# Mutations in a minibinder designed against a bleomycin resistance protein

The target is the bleomycin resistance protein from Hymenobacter.

Target sequence: MVTPIFRIFDYQKACEFYVEWLGFHIDWEERPAQGPLYMQVSRGDIVLHLTGHHGDSCPGSKVMAEINGLLAYHHLLTQKDYPFMRPNLKKTNWSDKVMQAEVIDPFGNRVVFVEACG

Starting binder sequence: GNFGGYSESDYYNNVVDVLSELEGFEEMSASKAIDIFERMAERMEKEGLFEKMKKLSFKEQLALLREVMEEVLAD

Computed backbone of the complex, before any changes:
């Protein structure tokens, strides 16, 4: 199992994107009075770390995550009234049998949700 | 899929809007959706409907897509 680490710059914007829009849960967080935040968020089998530490990750990282129910999830995201870029639903470049929807967080990180046939 | 110059992203998103009206949409697999997308696009290309779509309002586009979807599902 691999846990991607995304660089973020704002706790409130991260929560709005990952928790409120994408429906992730905050599993735990460290928000020291001094120093950068660090937190784990999850949805189903997807687990991410979000870091304010400049040395932990580069901004603009991209990960691919397998899910079930991609069309329903994509539809749900497009129905929510949030000011985020509409997820781009398409077939993957590497397979005509796999659909994907890409989201881009406020910091330039990308999650590519995929669902394979069968 | 050439889409007649119609936006591919708009096509997928708008077809999903129409598919969401179907019973069983919540359980629809990616493979079933791909089949429907491709069969609809093939018919629309053949009948010149992508060119027509570019001249329609959003509501009219959804109505046209719904009609094409119903034809494809009846096959």

Every structure and effect reported here rests on computational prediction, not on measurement.

## Asn13→Leu and Val16→His

In this model, Asn13→Leu and Val16→His together appear to leave the binder worse at binding the target than the starting design, which serves as the first reference. Both positions lie in binder helix 1. Asn13 hydrogen-bonds to target His74 and rests against His74 and Arg86, while binder Val16 touches target His75.

With both replaced, the binder cannot be placed reliably on the target. Leucine cannot make the side-chain hydrogen bond, and histidine is larger and more polar than valine, so either mutation could be responsible. Neither is kept.

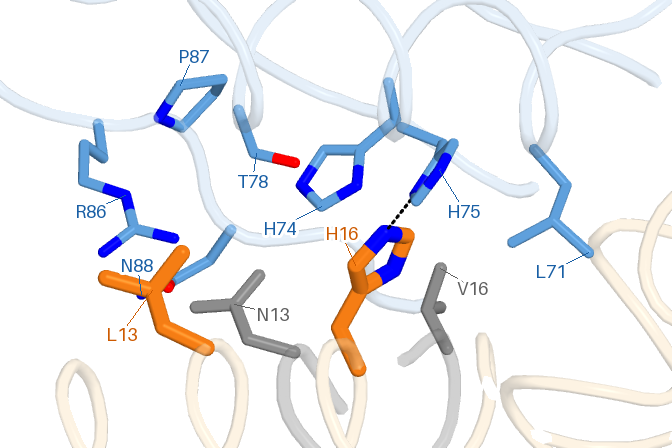
Asn13→Leu and Val16→His near target His74, His75 and Arg86, with old side chains in gray, new ones in orange and target residues in blue. Each close-up shows one of several predicted models, with close polar atoms joined by dashes; the text counts only contacts that most of the models share.

## Ser20→Ala

Predicted binding after Ser20→Ala remains comparable to that of the reference. Serine and alanine at this helix 1 position both lie against target His75, which suggests that the contact has little need of the hydroxyl group. The starting design remains the reference.

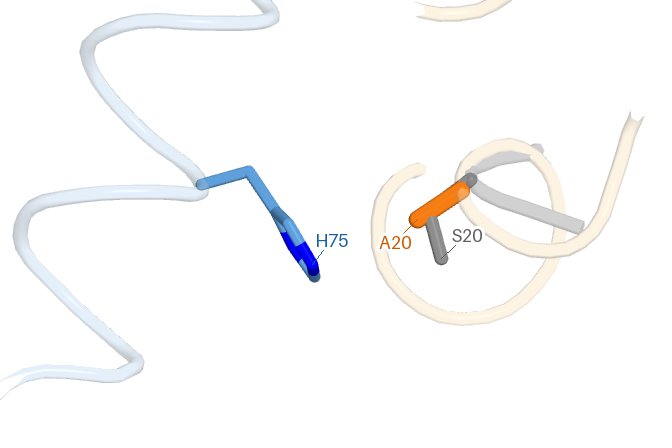
Ser20→Ala beside target His75.

## Glu38→Asp

Relative to the reference, Glu38→Asp makes the modelled interaction with the target stronger. This helix 2 residue forms a salt bridge with target Lys91 both before and after the mutation. Aspartate is one methylene shorter and may hold its charge in place with less loss of flexibility, although the contacts alone do not explain the gain. This design becomes the reference.

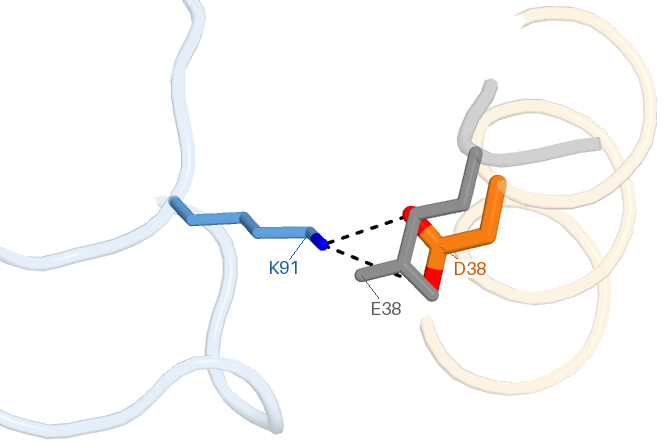
Glu38→Asp beside target Lys91.

## Ile34→Trp

After Ile34→Trp, the binder is expected to bind much as before. Ile34, in helix 2, sits against target Lys97, Met99 and Cys117. The larger indole keeps Met99 and Cys117 but trades Lys97 for Lys90 and Lys91.

Other contacts shift too: binder Met28 reaches target Leu71, while binder Tyr12 loses target Lys90 and Met99, and binder Ser9 loses its hydrogen bond to target Asn88. The gains and losses may roughly cancel. The reference keeps Ile34.

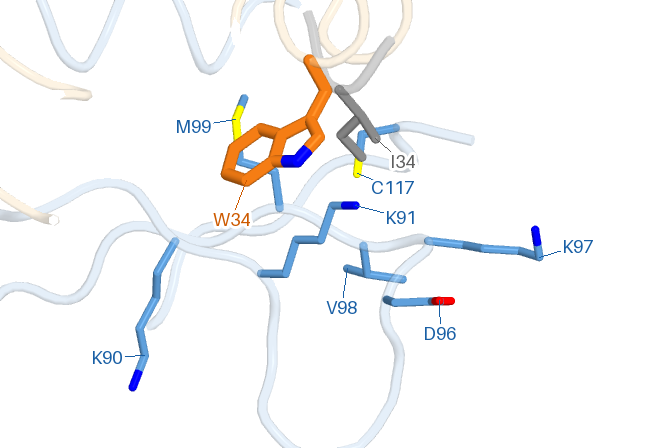
Ile34→Trp among target residues including Lys90, Lys91, Lys97, Met99 and Cys117.

## Ser20→Ala and Ala30→Leu

With Ser20→Ala and Ala30→Leu in place, the binder is predicted to engage the target better than the reference does. Binder position 20 still touches target His75. In helix 2, Ala30 reaches only target Glu115, whereas leucine spans Leu71, Met99, Glu115, Ala116 and Cys117. Binder Glu8 and Ser9 also gain hydrogen bonds to the target backbone, though binder Val16 and Ala33 lose packing contacts.

Because Ser20→Ala alone makes little difference in the starting design, Leu30 probably supplies the gain, by covering a largely nonpolar patch that alanine is too small to fill. Both mutations are carried forward.

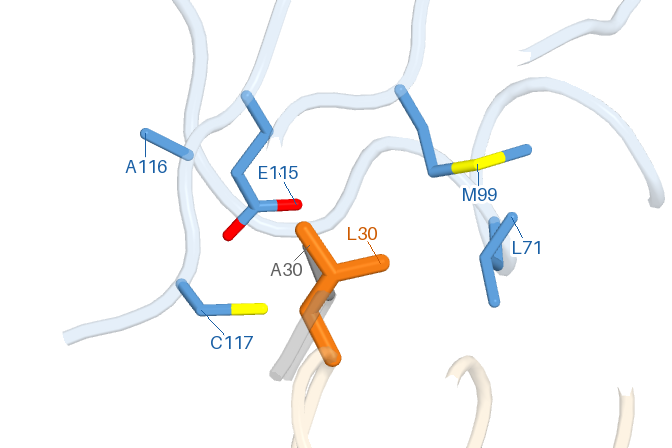
Ala30→Leu with target Leu71, Met99, Glu115, Ala116 and Cys117.

## Tyr12→Trp

In the prediction, Tyr12→Trp leaves the binder far worse at binding the target. Tyr12 extends from helix 1 onto target Leu89, Lys90, Lys91 and Met99, and tryptophan touches the same residues. However, binder Glu8 loses its hydrogen bond to the backbone of target Lys91, and binder Ile34 parts from target Lys97. The bulkier ring may disturb the surrounding fit, but these modest changes do not fully account for so large a drop. Tyr12 stays.

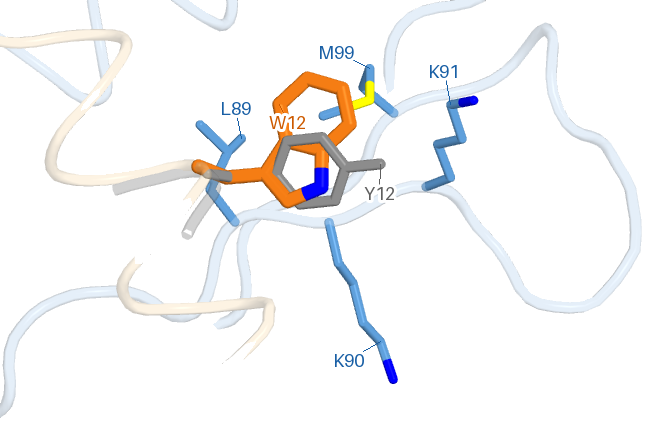
Tyr12→Trp with target Leu89, Lys90, Lys91 and Met99.

## Asp38→Thr

Computed binding deteriorates after Asp38→Thr. The aspartate pairs with the positive charge of target Lys91, whereas the neutral, branched threonine only grazes that lysine. Loss of the salt bridge is the likely cause, and the reference keeps Asp38.

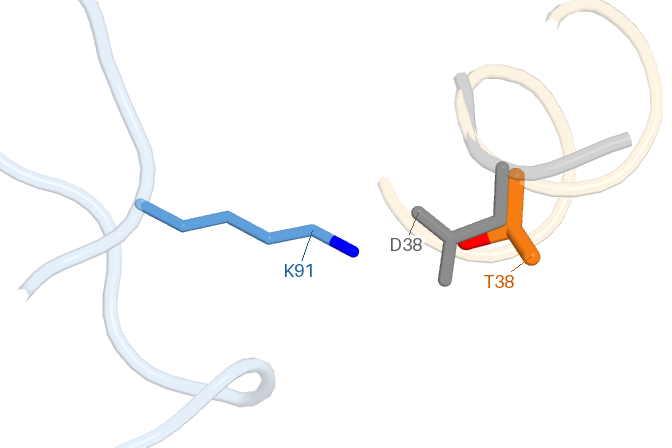
Asp38→Thr beside target Lys91.

## Phe25→Gln

Compared with the reference, Phe25→Gln weakens the predicted interaction. Phe25 sits in the loop between binder helices 1 and 2, where its ring covers target Leu71, Ala72 and His75. Glutamine retains Leu71 and His75 but loses Ala72, and the hydrogen bonds from binder Glu8 and Ser9 to the target backbone also disappear. A flexible polar amide is probably a poor substitute for a broad aromatic face on this helical surface. The mutation is dropped.

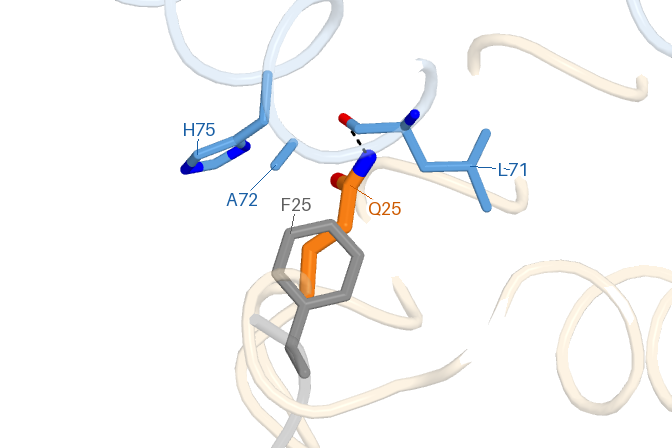
Phe25→Gln with target Leu71, Ala72 and His75.

## Tyr12→Lys and Phe37→Tyr

After Tyr12→Lys and Phe37→Tyr, the binder is expected to bind far more loosely. In the reference, binder Tyr12 lies on target Leu89, Lys90, Lys91 and Met99, and Phe37 of binder helix 2 touches target Leu71. Neither replacement keeps a stable contact, and the binder shifts on the target.

Lysine removes an aromatic ring and brings a positive charge toward two target lysines, which is plausibly unfavorable. This design alone cannot separate that effect from the new hydroxyl at position 37. The reference is unchanged.

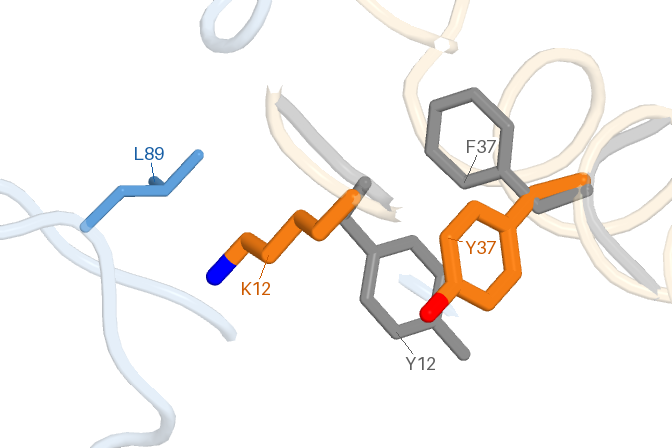
Tyr12→Lys and Phe37→Tyr near target Leu89, with the old binder laid onto the new pose.

## Asp17→Glu and Ile34→Leu

With Asp17→Glu and Ile34→Leu in place, the modelled binder engages the target better than the reference does. Both mutations preserve their contacts. Glu17 in helix 1 keeps the salt bridge to target Arg86, and Leu34 in helix 2 still rests on target Lys97, Met99 and Cys117. Binder Asn13 gains a backbone hydrogen bond with target Arg86.

A longer acid or a differently branched hydrophobic side chain could each refine the fit, so the gain cannot be assigned to one of them. Both enter the reference.

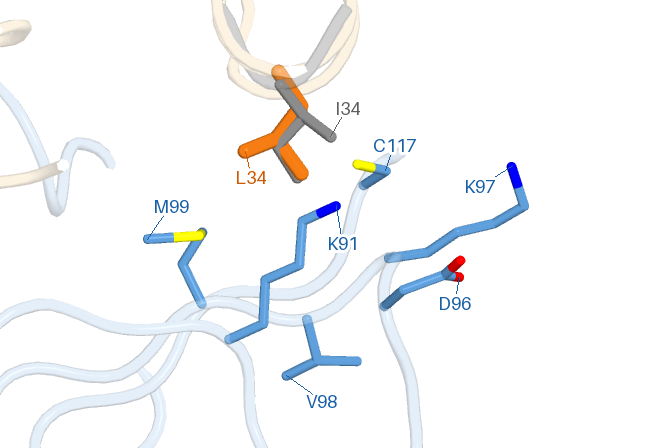
Ile34→Leu among target residues including Lys97, Met99 and Cys117.

## Phe37→Tyr

In this model, Phe37→Tyr alone appears to make the binder better at binding the target. Phenylalanine packs against target Leu71, while tyrosine only brushes Leu71, Leu89 and Met99, so the benefit may be indirect. Binder Asp10 gains a salt bridge to target Arg86, binder Val16 meets target Leu71, and binder Glu17 hydrogen-bonds to target His75, although binder Glu8 loses its contacts with target Lys90 and Lys91.

Tyr37 is carried forward. The result also points to Tyr12→Lys as the damaging half of the earlier pair, with the caveat that the reference has changed in between.

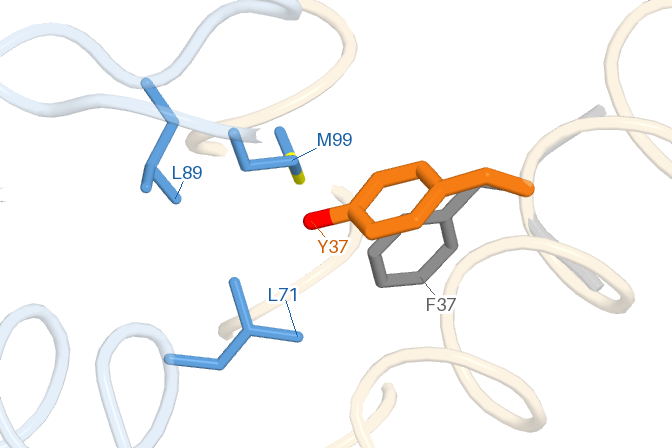
Phe37→Tyr with target Leu71, Leu89 and Met99.

## Leu30→Val

Predicted binding deteriorates sharply after Leu30→Val. Valine keeps target Met99, Glu115 and Ala116 and picks up Leu70, but it no longer reaches Leu71 or Cys117. In helix 1, binder Glu17 loses its hydrogen bond to target His75. Together with the earlier alanine comparison, this suggests that nonpolar character is not enough and that the site needs the reach of leucine. Leu30 is retained.

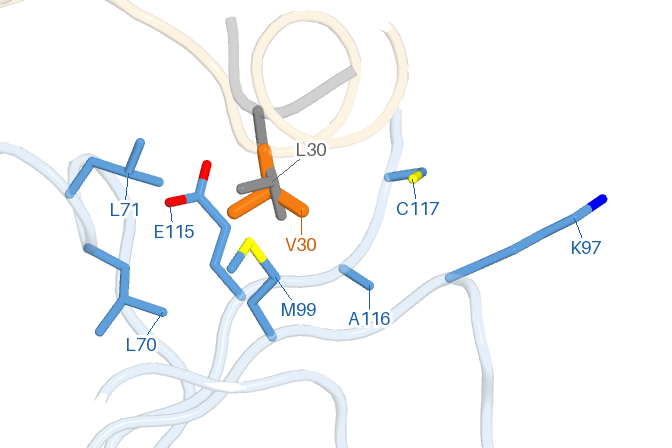
Leu30→Val among target residues including Leu70, Leu71, Met99, Glu115, Ala116 and Cys117.

## Asn13→Leu and Phe25→Gln

Relative to the reference, Asn13→Leu with Phe25→Gln makes the computed interaction far weaker. In the reference, binder Asn13 hydrogen-bonds to target His74 and Asn88 and to the backbone of Pro87 and Leu89, while binder Phe25 covers target Leu71, Ala72 and His75.

The double mutant has no dependable bound arrangement. Phe25→Gln is already unfavorable alone, but both designs containing Leu13 lack a clear placement, which hints that the asparagine's hydrogen bonds help locate helix 1. Neither mutation is kept.

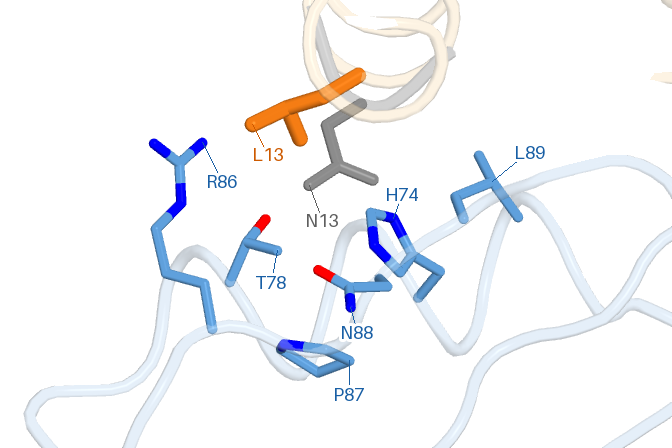
Asn13→Leu with target His74, Thr78, Arg86, Pro87, Asn88 and Leu89.

## Asp10→Glu

After Asp10→Glu, the binder is predicted to bind more loosely. Asp10 in helix 1 forms a salt bridge with target Arg86, but glutamate makes no lasting contact with the target despite its identical charge. The extra methylene may carry the carboxylate out of position. Asp10 stays.

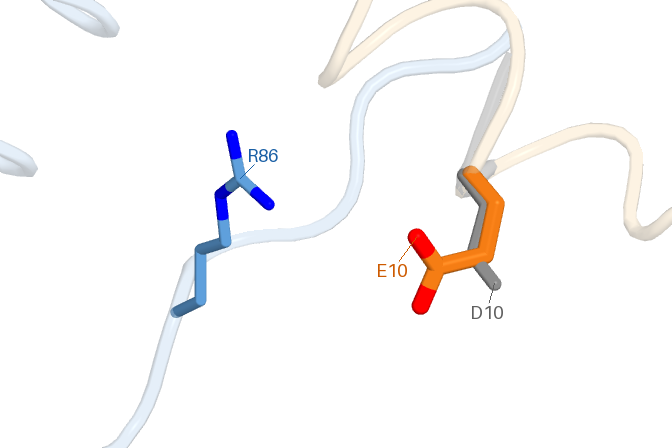
Asp10→Glu near target Arg86.

## Asn13→Glu

With Asn13→Glu in place, predicted engagement of the target is poorer than in the reference. Glutamate touches target His74, Asn88 and Leu89 and keeps the hydrogen bond to the Leu89 backbone, but loses those to His74, Asn88 and the Pro87 backbone. It forms a salt bridge with target Arg86, while binder Asp10 loses its own.

An amide can both donate and accept hydrogen bonds, whereas a carboxylate only accepts them, which may explain why the new ion pair does not compensate. Asn13 is retained.

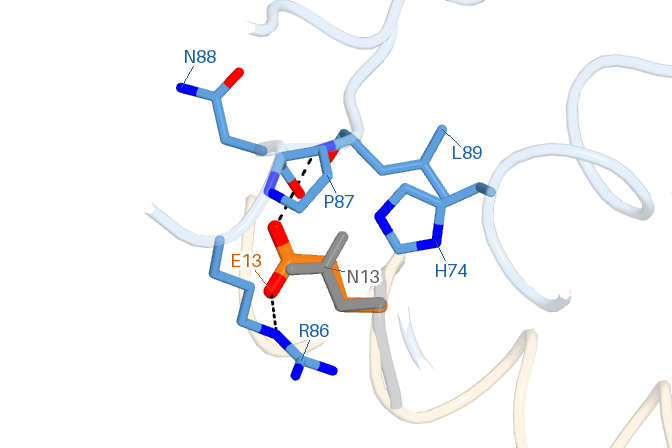
Asn13→Glu with target His74, Arg86, Pro87, Asn88 and Leu89.

## Asp38→Asn

As modelled, Asp38→Asn leaves the binder far worse at binding the target. Asparagine has nearly the shape of aspartate but no charge, and the salt bridge to target Lys91 becomes a hydrogen bond. The salt bridge between binder Asp10 and target Arg86 is also lost, although helix 1 gains other hydrogen bonds. As with threonine, the result suggests that negative charge matters at position 38. The mutation is dropped.

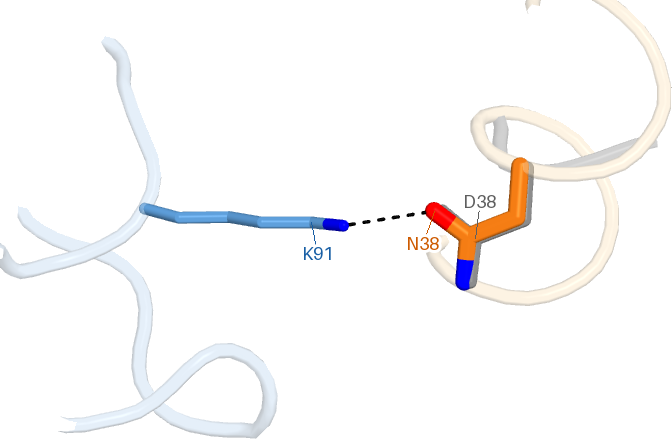
Asp38→Asn beside target Lys91.

## Final design and the target's preferences

The best design overall is the one produced by the single Phe37→Tyr mutation. It carries Asp17→Glu, Ser20→Ala, Ala30→Leu, Ile34→Leu, Phe37→Tyr and Glu38→Asp. It is predicted to bind far better than the starting design, and its interface is modelled with confidence.

Final binder sequence: GNFGGYSESDYYNNVVEVLAELEGFEEMSLSKALDIYDRMAERMEKEGLFEKMKKLSFKEQLALLREVMEEVLAD

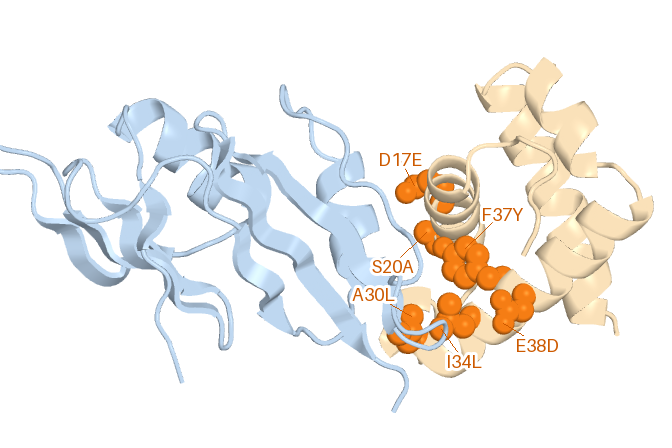
The whole final complex, with the target in pale blue, the binder in pale orange and side chains that differ from the start as orange spheres.

The predictions favor a binder that covers the surface around target Leu71 and Met99 with closely fitted side chains. Binder position 30 does best with leucine, which reaches from target Leu71 to Cys117. Binder position 25 favors phenylalanine against target Leu71, Ala72 and His75, and binder position 12 favors tyrosine against target Leu89, Lys90, Lys91 and Met99. Other binder positions are more tolerant: 34 accepts several hydrophobic residues, and 20 takes serine or alanine. Tyrosine is preferred to phenylalanine at 37, perhaps indirectly.

Among polar contacts, the predictions favor short side chains. Binder Asn13 hydrogen-bonds to target His74 and the loop from Pro87 to Leu89, and binder Asp10 and Asp38 pair with target Arg86 and Lys91, respectively. The computed results argue against lengthening either aspartate, neutralizing Asp38, giving up the amide of Asn13, shortening Leu30, making Phe25 polar, or replacing Tyr12 with tryptophan or, probably, lysine.